The target is a GNAT family N-acetyltransferase.

Target sequence: MTDHWPLFGLRLTTPSLELRLPRLEDFDGLFAAVARGVHDADFMPFSFPWSTAPEPARSRSALQYHWRQWASWSPDDWTLDLIVLRDGVPVGAQDLMGKEFPVRREVSSGSWLERAQQGQGLGTEMRAAILHLAFAGLGARWAVSSAFTDNPASLAVSRRVGYAEDGTEVFAGHDGRARTLRRVRMDRDAWERHRTVPVEIHGLPPCLDLFAPASDPDADHREARDASASGA

Starting nanobody, numbered sequentially along the chain: EVQLVESGGGLVQPGGSLTLSCAASGSTDGLNAMAWYRQAPGKKRELVAGITIFGVKVYMDSVKGRFTISRDNAKNSVYLQMNSLRAEDTAVYYCAAEVTINNVSLDYWGQGTLVTVSS

Folding the sequences together gives this model.
């Protein structure tokens, strides 16, 4: 499988964590982590309150979301959706997203971590891992992220790793009450100044043409899509 | 930004039928799910039915067998067929959408459409 889809050979390691693509057998552990409790998530698709929905409907939607990221992959629109393992056990998820990356050199990210694992610096390690991949491995120039202001732990992680505030927007929550989203942004220089967590990237060279990174001269000759809605 | 436009509300007699429609427009690339909520006077807003972009459906117990949710992905639209309507179905019905934008799951709401079930 790795010869045909080399992203299965991509691994990020930190002192406490491993980040990689989920295999089919990992999903039971990932859903068990969700069942143990997730609070203050930055990003958790299908978190819409299906409070009366029985299994397996909720889990099937989550599975199809993870698998869709492989099926929809292109160098111009990709989501690298990694599971986070501590001592071989899934405890969360961390993604990295690129839109028009060969031109924009900007990535975005989101994550969630099991409640019992929070407050131990693991959120910082997860973010450091994906930022190291983006800046050191893929040649990113900018990274962005967002968290609601009712998630101060996520915002504190963002400050620690070198993001600066980049605006706000107000949304209505499921209960009809206002929530404020804080946008944050960093450049490569800020990343260099704040990178303190050791990160190792394994298996990246076979993956590079899937990202079309800035340091690959042949990536600049790929058929680049015209940026028709850059004002978004 | 995502805009949701509901239509199809109105006055109907008990036992009657009504179809609600909701169309999503704007930045819909990250659409995950659409749903109908309702709120009767003096009550909390409650989920009525939902559908994911993969066609997975959920219903509240009191509407199972009477209401059917469906979608048209090409139009980013969702429909609620309401049959065998009862007085207790009287409420403002809201369309909602969960959309991922820049790795954040955001909820968008329509303005609501009134359904009145009375003789």
């Amino acid at each position: 499988m790795t010869d045909h889809w080399p992203l299965f050979g991509l691994r990020l390691t930190t002192p406490s964590l491993e980040l990689r693509l989920p295999r089919l057998e990992d999903f039971d552990g990932l859903f068990a982590a969700v069942a143990r409790g997730v609070h203050d998530a930055d990003f958790m698709p299908f978190s819409f309150p299906w409070s009366t929905a029985p299994e397996p409907a909720r889990s099937r939607s989550a599975l199809q979301y993870h698998w869709r990221q492989w099926a929809s992959w292109s160098p111009d629109d990709w989501t690298l959706d990694l599971i986070v393992l501590r001592d071989g056990v899934p405890v969360g998820a961390q993604d990295l997203m690129g839109k028009e990356f060969p031109v924009r050199r900007e990535v975005s990210s989101g994550s969630w971590l099991e409640r019992a694992q929070q407050g131990q610096g693991l959120g910082t390690e997860m973010r450091a891992a994906i930022l190291h991949l983006a800046f050191a491995g893929l040649g990113a120039r900018w990274a962005v992220s967002s968290a609601f202001t009712d998630n101060p732990a996520s915002l504190a992680v963002s400050r620690r790793v070198g993001y600066a505030e980049d605006g706000t927007e107000v949304f209505a929550g499921h209960d009809g009450r206002a929530r404020t989203l804080r946008r944050v942004r960093m450049d490569r220089d800020a990343w260099e100044r704040h990178r303190t967590v050791p990160v190792e990237i394994h298996g990246l060279p076979p993956c590079l043409d899937l990202f079309a990174p800035a340091s690959d001269p042949d990536a600049d000759h790929r058929e680049a899509r015209d940026a028709s809605a850059s004002g978004a | 930004e995502v805009q949701l436009v509901e239509s199809g509300g109105g006055l109907v007699q008990p036992g009657g039928s009504l179809t609600l429609s909701c169309a999503a427009s704007g930045s819909t690339d990250g659409l995950n799910a659409m749903a109908w909520y309702r709120q009767a006077p003096g009550k909390k807003r409650e989920l009525v039915a939902g559908i994911t972009i993969f066609g997975v459906k959920v219903y509240m117990d009191s509407v199972k067998g009477r209401f059917t949710i469906s979608r048209d992905n090409a139009k980013n639209s969702v429909y609620l067929q309401m049959n065998s309507l009862r007085a207790e179905d009287t409420a403002v019905y809201y369309c909602a959408a969960e959309v991922t934008i820049n790795n954040v799951s955001l909820d968008y709401w329509g303005q609501g459409t009134l359904v009145t079930v009375s003789s």

All structures and binding outcomes described here are predicted by a model, not measured.

## Variant 1: E98->S

In the starting design, which serves as the reference, CDR3 residue E98 hydrogen-bonds to the backbone of target F46 and F48 and rests against F48. With serine, the nanobody is far less likely to bind, by the model, and has no reliable pose. Serine is probably too short to reach that backbone. E98 stays.

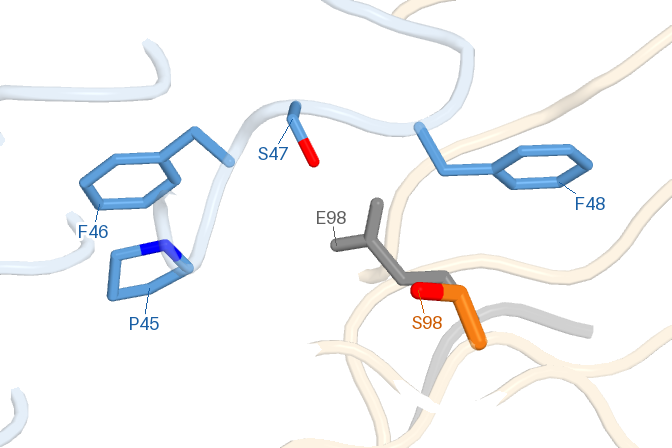
E98->S beside target F46 and F48, with the old side chain in gray, the new one in orange and target residues in blue. Here and below, any dashes link polar atoms that lie close in one sampled model; a bond that most other predictions lack is treated as absent in the text.

## Variant 2: G30->H, N32->F and V104->L

In CDR1, G30 has no steady partner and N32 lies against target F46; in CDR3, V104 meets target S146 and L181. The modelled interface deteriorates sharply, and the set is dropped. No dependable structure emerges, and the loss cannot be assigned to any one mutation.

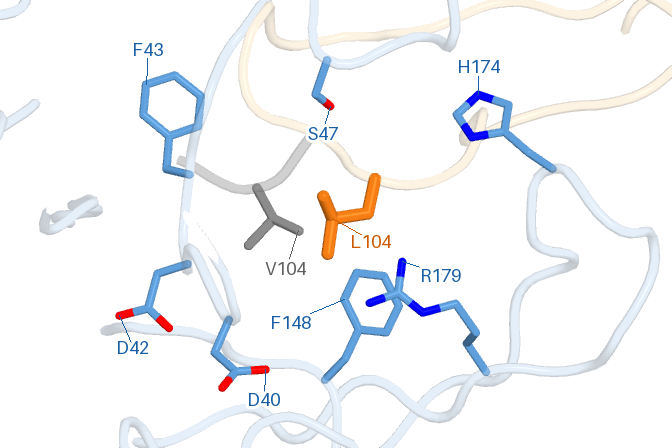
V104->L laid onto the reference pose, near target D42, F43 and F148.

## Variant 3: F54->L

F54 in CDR2 sits against Q64, Y65 and R68 on a target helix. Leucine is expected to reduce affinity greatly, so F54 is retained. The model cannot place this variant with confidence, which suggests that the helix needs a broad ring more than hydrophobicity alone.

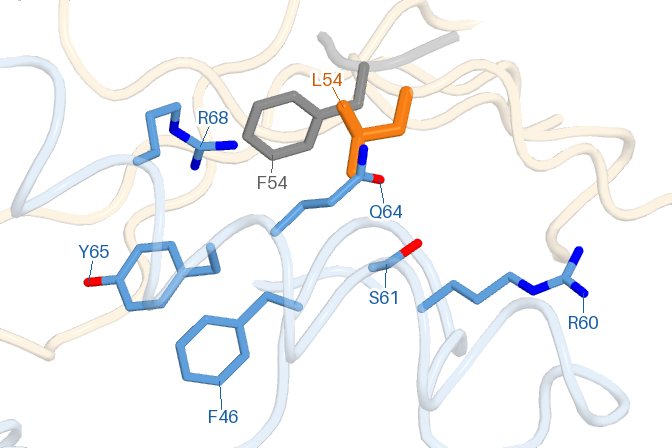
F54->L with target Q64, Y65 and R68.

## Variant 4: D107->N

CDR3 residue D107 touches target F48 and hydrogen-bonds to target H174. Asparagine is predicted to be harmless but no better, leaving the reference unchanged. It keeps the hydrogen bond and gives up F48, which binder A33 and L47 now contact. The negative charge appears dispensable.

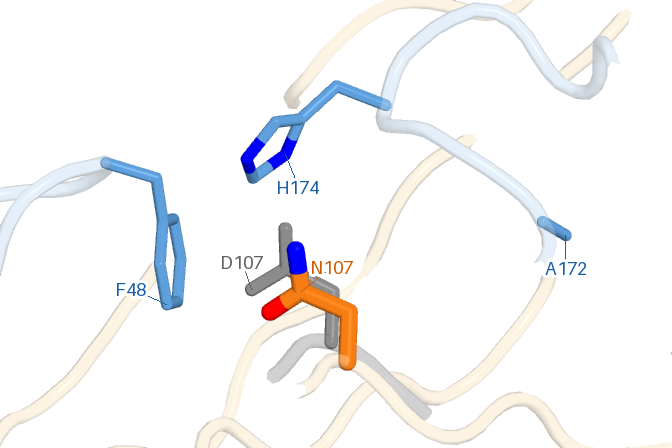
D107->N with target F48, A172 and H174.

## Variant 5: L106->T

L106 in CDR3 lies against the rings of target F148 and F171. Threonine is predicted to destabilize the complex and is not kept. Its pose is uncertain, but a smaller, more polar side chain would plausibly cover this aromatic patch less well.

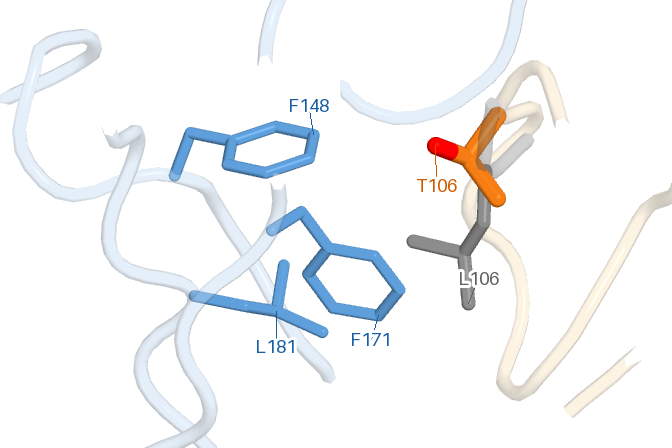
L106->T with target F148, F171 and L181.

## Variant 6: G30->H

Binder G30 has no side chain and no consistent contact with the target. With histidine there, the modelled interface improves, and this variant becomes the reference. H30 hydrogen-bonds to target D77, probably giving CDR1 an extra foothold, although binder D29 now sits near the like charge of D77.

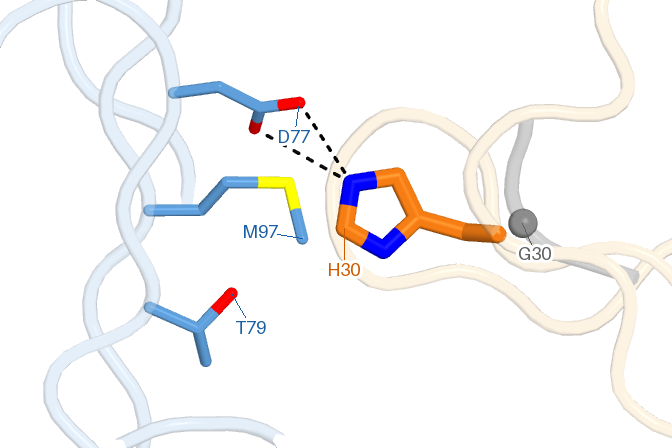
G30->H with target D77, T79 and M97.

## Variant 7: L31->Y

L31 in CDR1 hydrogen-bonds to target R68 through its backbone. Tyrosine is predicted to be very harmful, so leucine stays. There is no trustworthy pose, and the backbone contact does not explain the loss; the larger ring may disturb the loop's own shape.

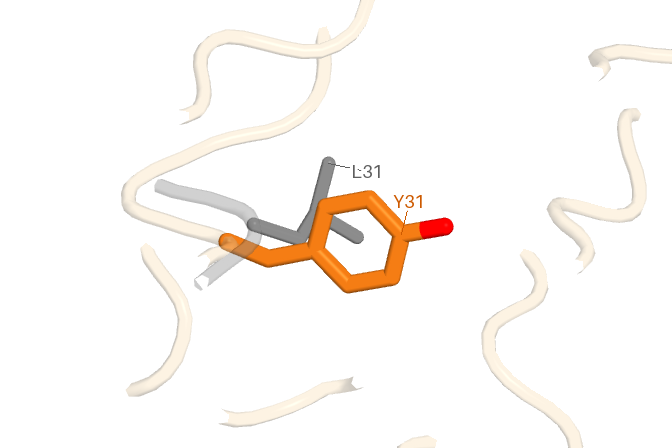
L31->Y, with no target residue close enough to draw.

## Variant 8: N32->V, G50->M and F54->H

Binder N32 touches target F46 and hydrogen-bonds to R68. In CDR2, G50 grazes target W50, while F54 contacts target F46, S61, Q64, Y65 and R68. Together the mutations are predicted to destabilize the complex severely, and none is kept. The model finds no convincing arrangement. A lost hydrogen bond, crowding or a more polar ring could each contribute.

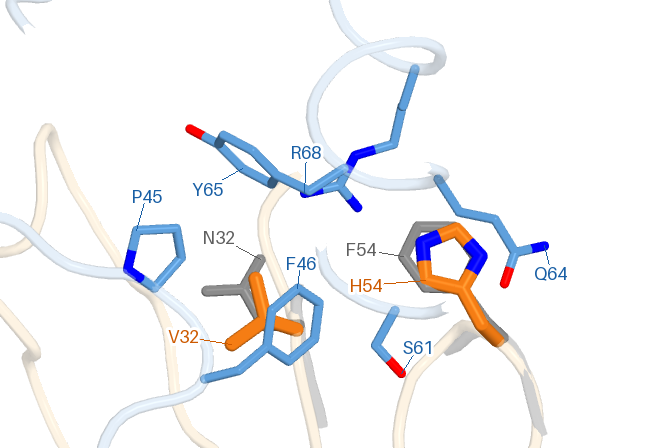
F54->H and N32->V laid onto the reference pose, near target F46, Q64, Y65 and R68.

## Variant 9: L106->W

In the current reference, binder L106 leans on target F171. Tryptophan makes binding much less likely, by the model, and is set aside. The pose is unresolved, but this result and the threonine result together suggest a site suited to a medium-sized hydrophobic side chain.

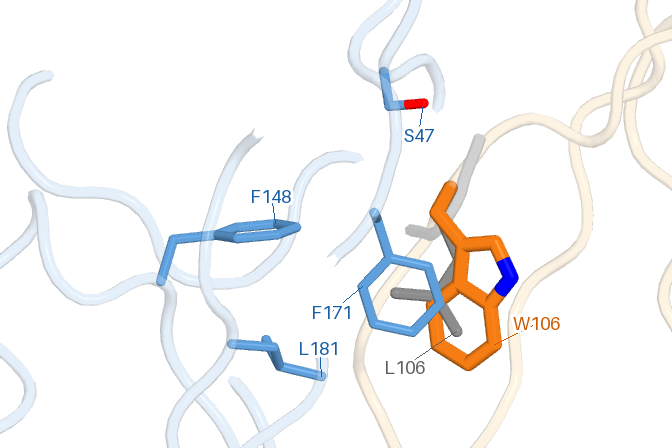
L106->W with target F148, F171 and L181.

## Variant 10: S105->D

S105 in CDR3 only brushes target F43, M44, P45 and F148. Aspartate is expected to reduce affinity substantially, so serine remains. No reliable placement results, perhaps because a charge is costly to bury among these nonpolar neighbors.

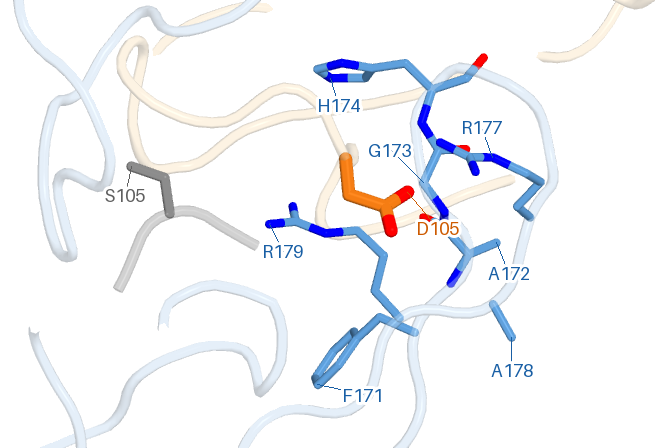
S105->D laid onto the reference pose, near target F171, H174 and R179.

## Variant 11: L31->K, E98->D and L106->T

The backbone of binder L31 bonds to target R68, binder E98 bonds to the backbone of target F46, and binder L106 touches target F171. The combination is predicted to be very harmful and is discarded. Its contacts cannot be read with confidence. L106->T is unfavorable alone, but the shares of the other mutations are unknown.

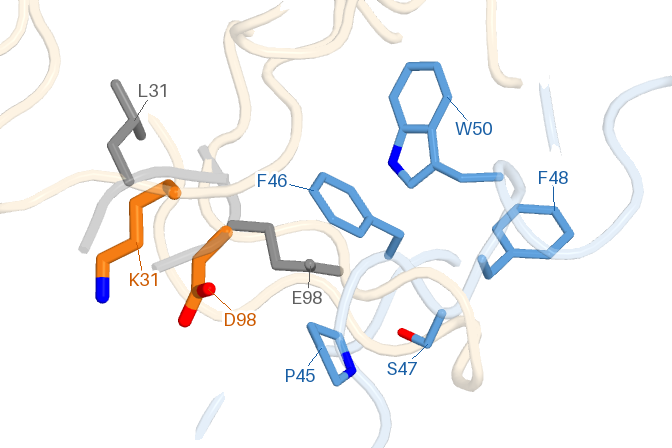
E98->D and L31->K laid onto the reference pose, near target F46, F48 and W50.

## Variant 12: D29->H

D29 in CDR1 forms a salt bridge with target K99 while lying near the negative charge of target D77. The modelled interface holds about level, and the reference stands. The pose shifts: H29 rests on D77, and binder H30 trades its D77 hydrogen bond for contact with target M97. Relief of repulsion may offset the lost polar contacts.

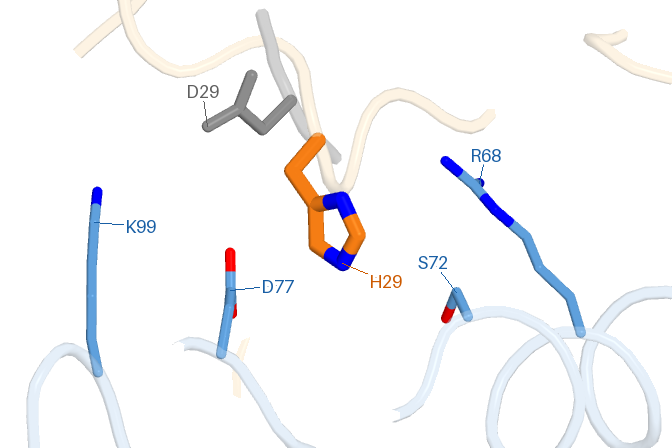
D29->H with target D77 and K99.

## Variant 13: T52->M

T52 in CDR2 nestles against target F46 and W50. With methionine the modelled interface deteriorates, so threonine stays. M52 touches target W50 and S61, but binder N32, F54 and E98 all lose their contacts with F46. The longer side chain may nudge that target loop away.

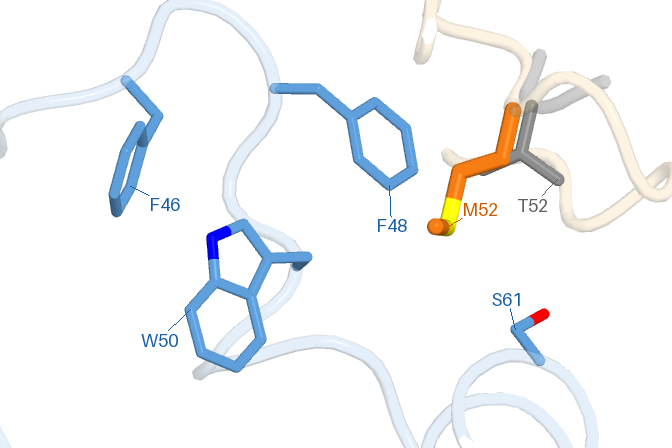
T52->M with target F46, W50 and S61.

## Variant 14: D107->L

Binder D107 both touches and hydrogen-bonds to target H174. Leucine is expected to enhance affinity and joins H30 in the new reference. L107 lies against target G173 and H174. Elsewhere, binder H30 moves from target D77 to M97, and binder F54 loses target F46 and Y65. Since asparagine makes little difference here, nonpolar packing is a likelier explanation than charge removal alone.

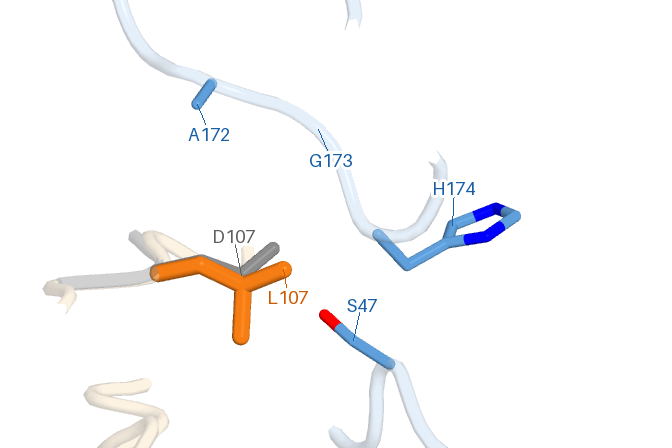
D107->L with target A172, G173 and H174.

## Variant 15: T100->I, N103->F and V104->L

In CDR3, T100 hydrogen-bonds to the backbone of target P45 and touches Y65. Binder N103 only skims the target, including Y65, D95 and G110 to W112, while binder V104 meets target D42 and F148. The set is predicted to stabilize the complex and is carried into the reference.

I100 keeps the Y65 contact, and L104 meets target S146 and F148. F103 settles against target Y65 and the strand residues A93 to D95 and G110 to W112. Filling this loosely occupied surface with a ring plausibly helps, though no variant isolates its contribution.

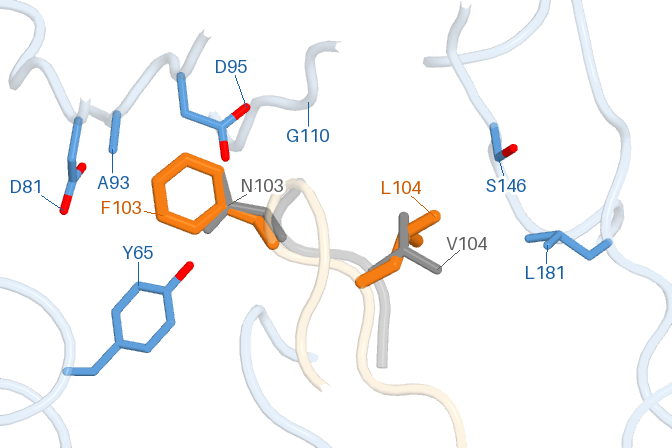
N103->F and V104->L with target Y65, A93, D95, G110 and S146.

## Variant 16: H30->R, T52->M and V56->T

Binder H30 contacts target M97, binder T52 grazes target S61, and binder V56 touches target A57. Expected affinity is about unchanged, so the reference is retained. R30 keeps M97 and adds a salt bridge to target D77 and a hydrogen bond to T79, but approaches the like charge of K99. M52 touches target W50 and S61, and T56 hydrogen-bonds to S61. Gains and costs may cancel, since T52->M alone is unfavorable in an earlier background.

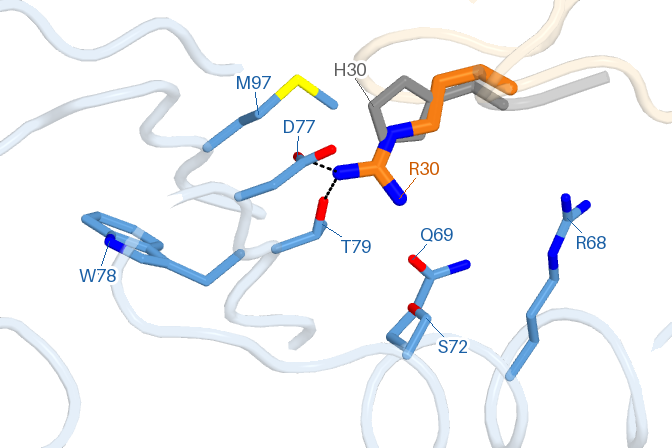
H30->R with target D77, T79 and M97.

## The resulting design and the target's preferences

The best design is variant 15, carrying G30->H, T100->I, N103->F, V104->L and D107->L. By the model, it is far more likely to bind than the start, and its interface is confidently predicted.

Final sequence: EVQLVESGGGLVQPGGSLTLSCAASGSTDHLNAMAWYRQAPGKKRELVAGITIFGVKVYMDSVKGRFTISRDNAKNSVYLQMNSLRAEDTAVYYCAAEVIINFLSLLYWGQGTLVTVSS

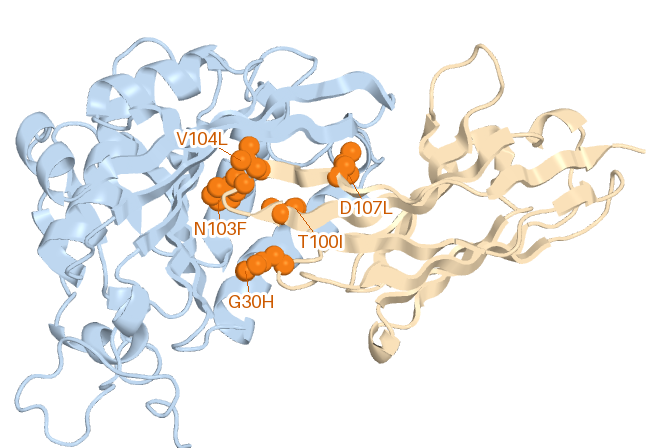
The final complex, with the target in pale blue, the binder in pale orange and side chains that differ from the start as orange spheres.

The predictions favor a largely hydrophobic CDR3. An aromatic residue at binder position 103 covers target Y65 and the nearby strands, flanked by aliphatic residues at 100 and 104; these are supported only as a set. Leucine suits position 106, against target F148 and F171, and position 107, against target G173 and H174. Binder N102 adds hydrogen bonds to target D95 and S108, while framework residues Y37, R45 and W109 meet the target around H174.

Outside CDR3, the model favors phenylalanine at binder position 54, against target Q64 and R68, and histidine over glycine at 30, near target D77 and M97. It also favors keeping binder L31, E98 and S105, although none has a steady contact in the final complex.

The substitutions to avoid, on these predictions, are serine at binder position 98, leucine at 54, tyrosine at 31, aspartate at 105, threonine or tryptophan at 106, and methionine alone at 52. Hydrophobic side chains appear to help where their size fits the surface, and added polar contacts do not guarantee a better modelled interface.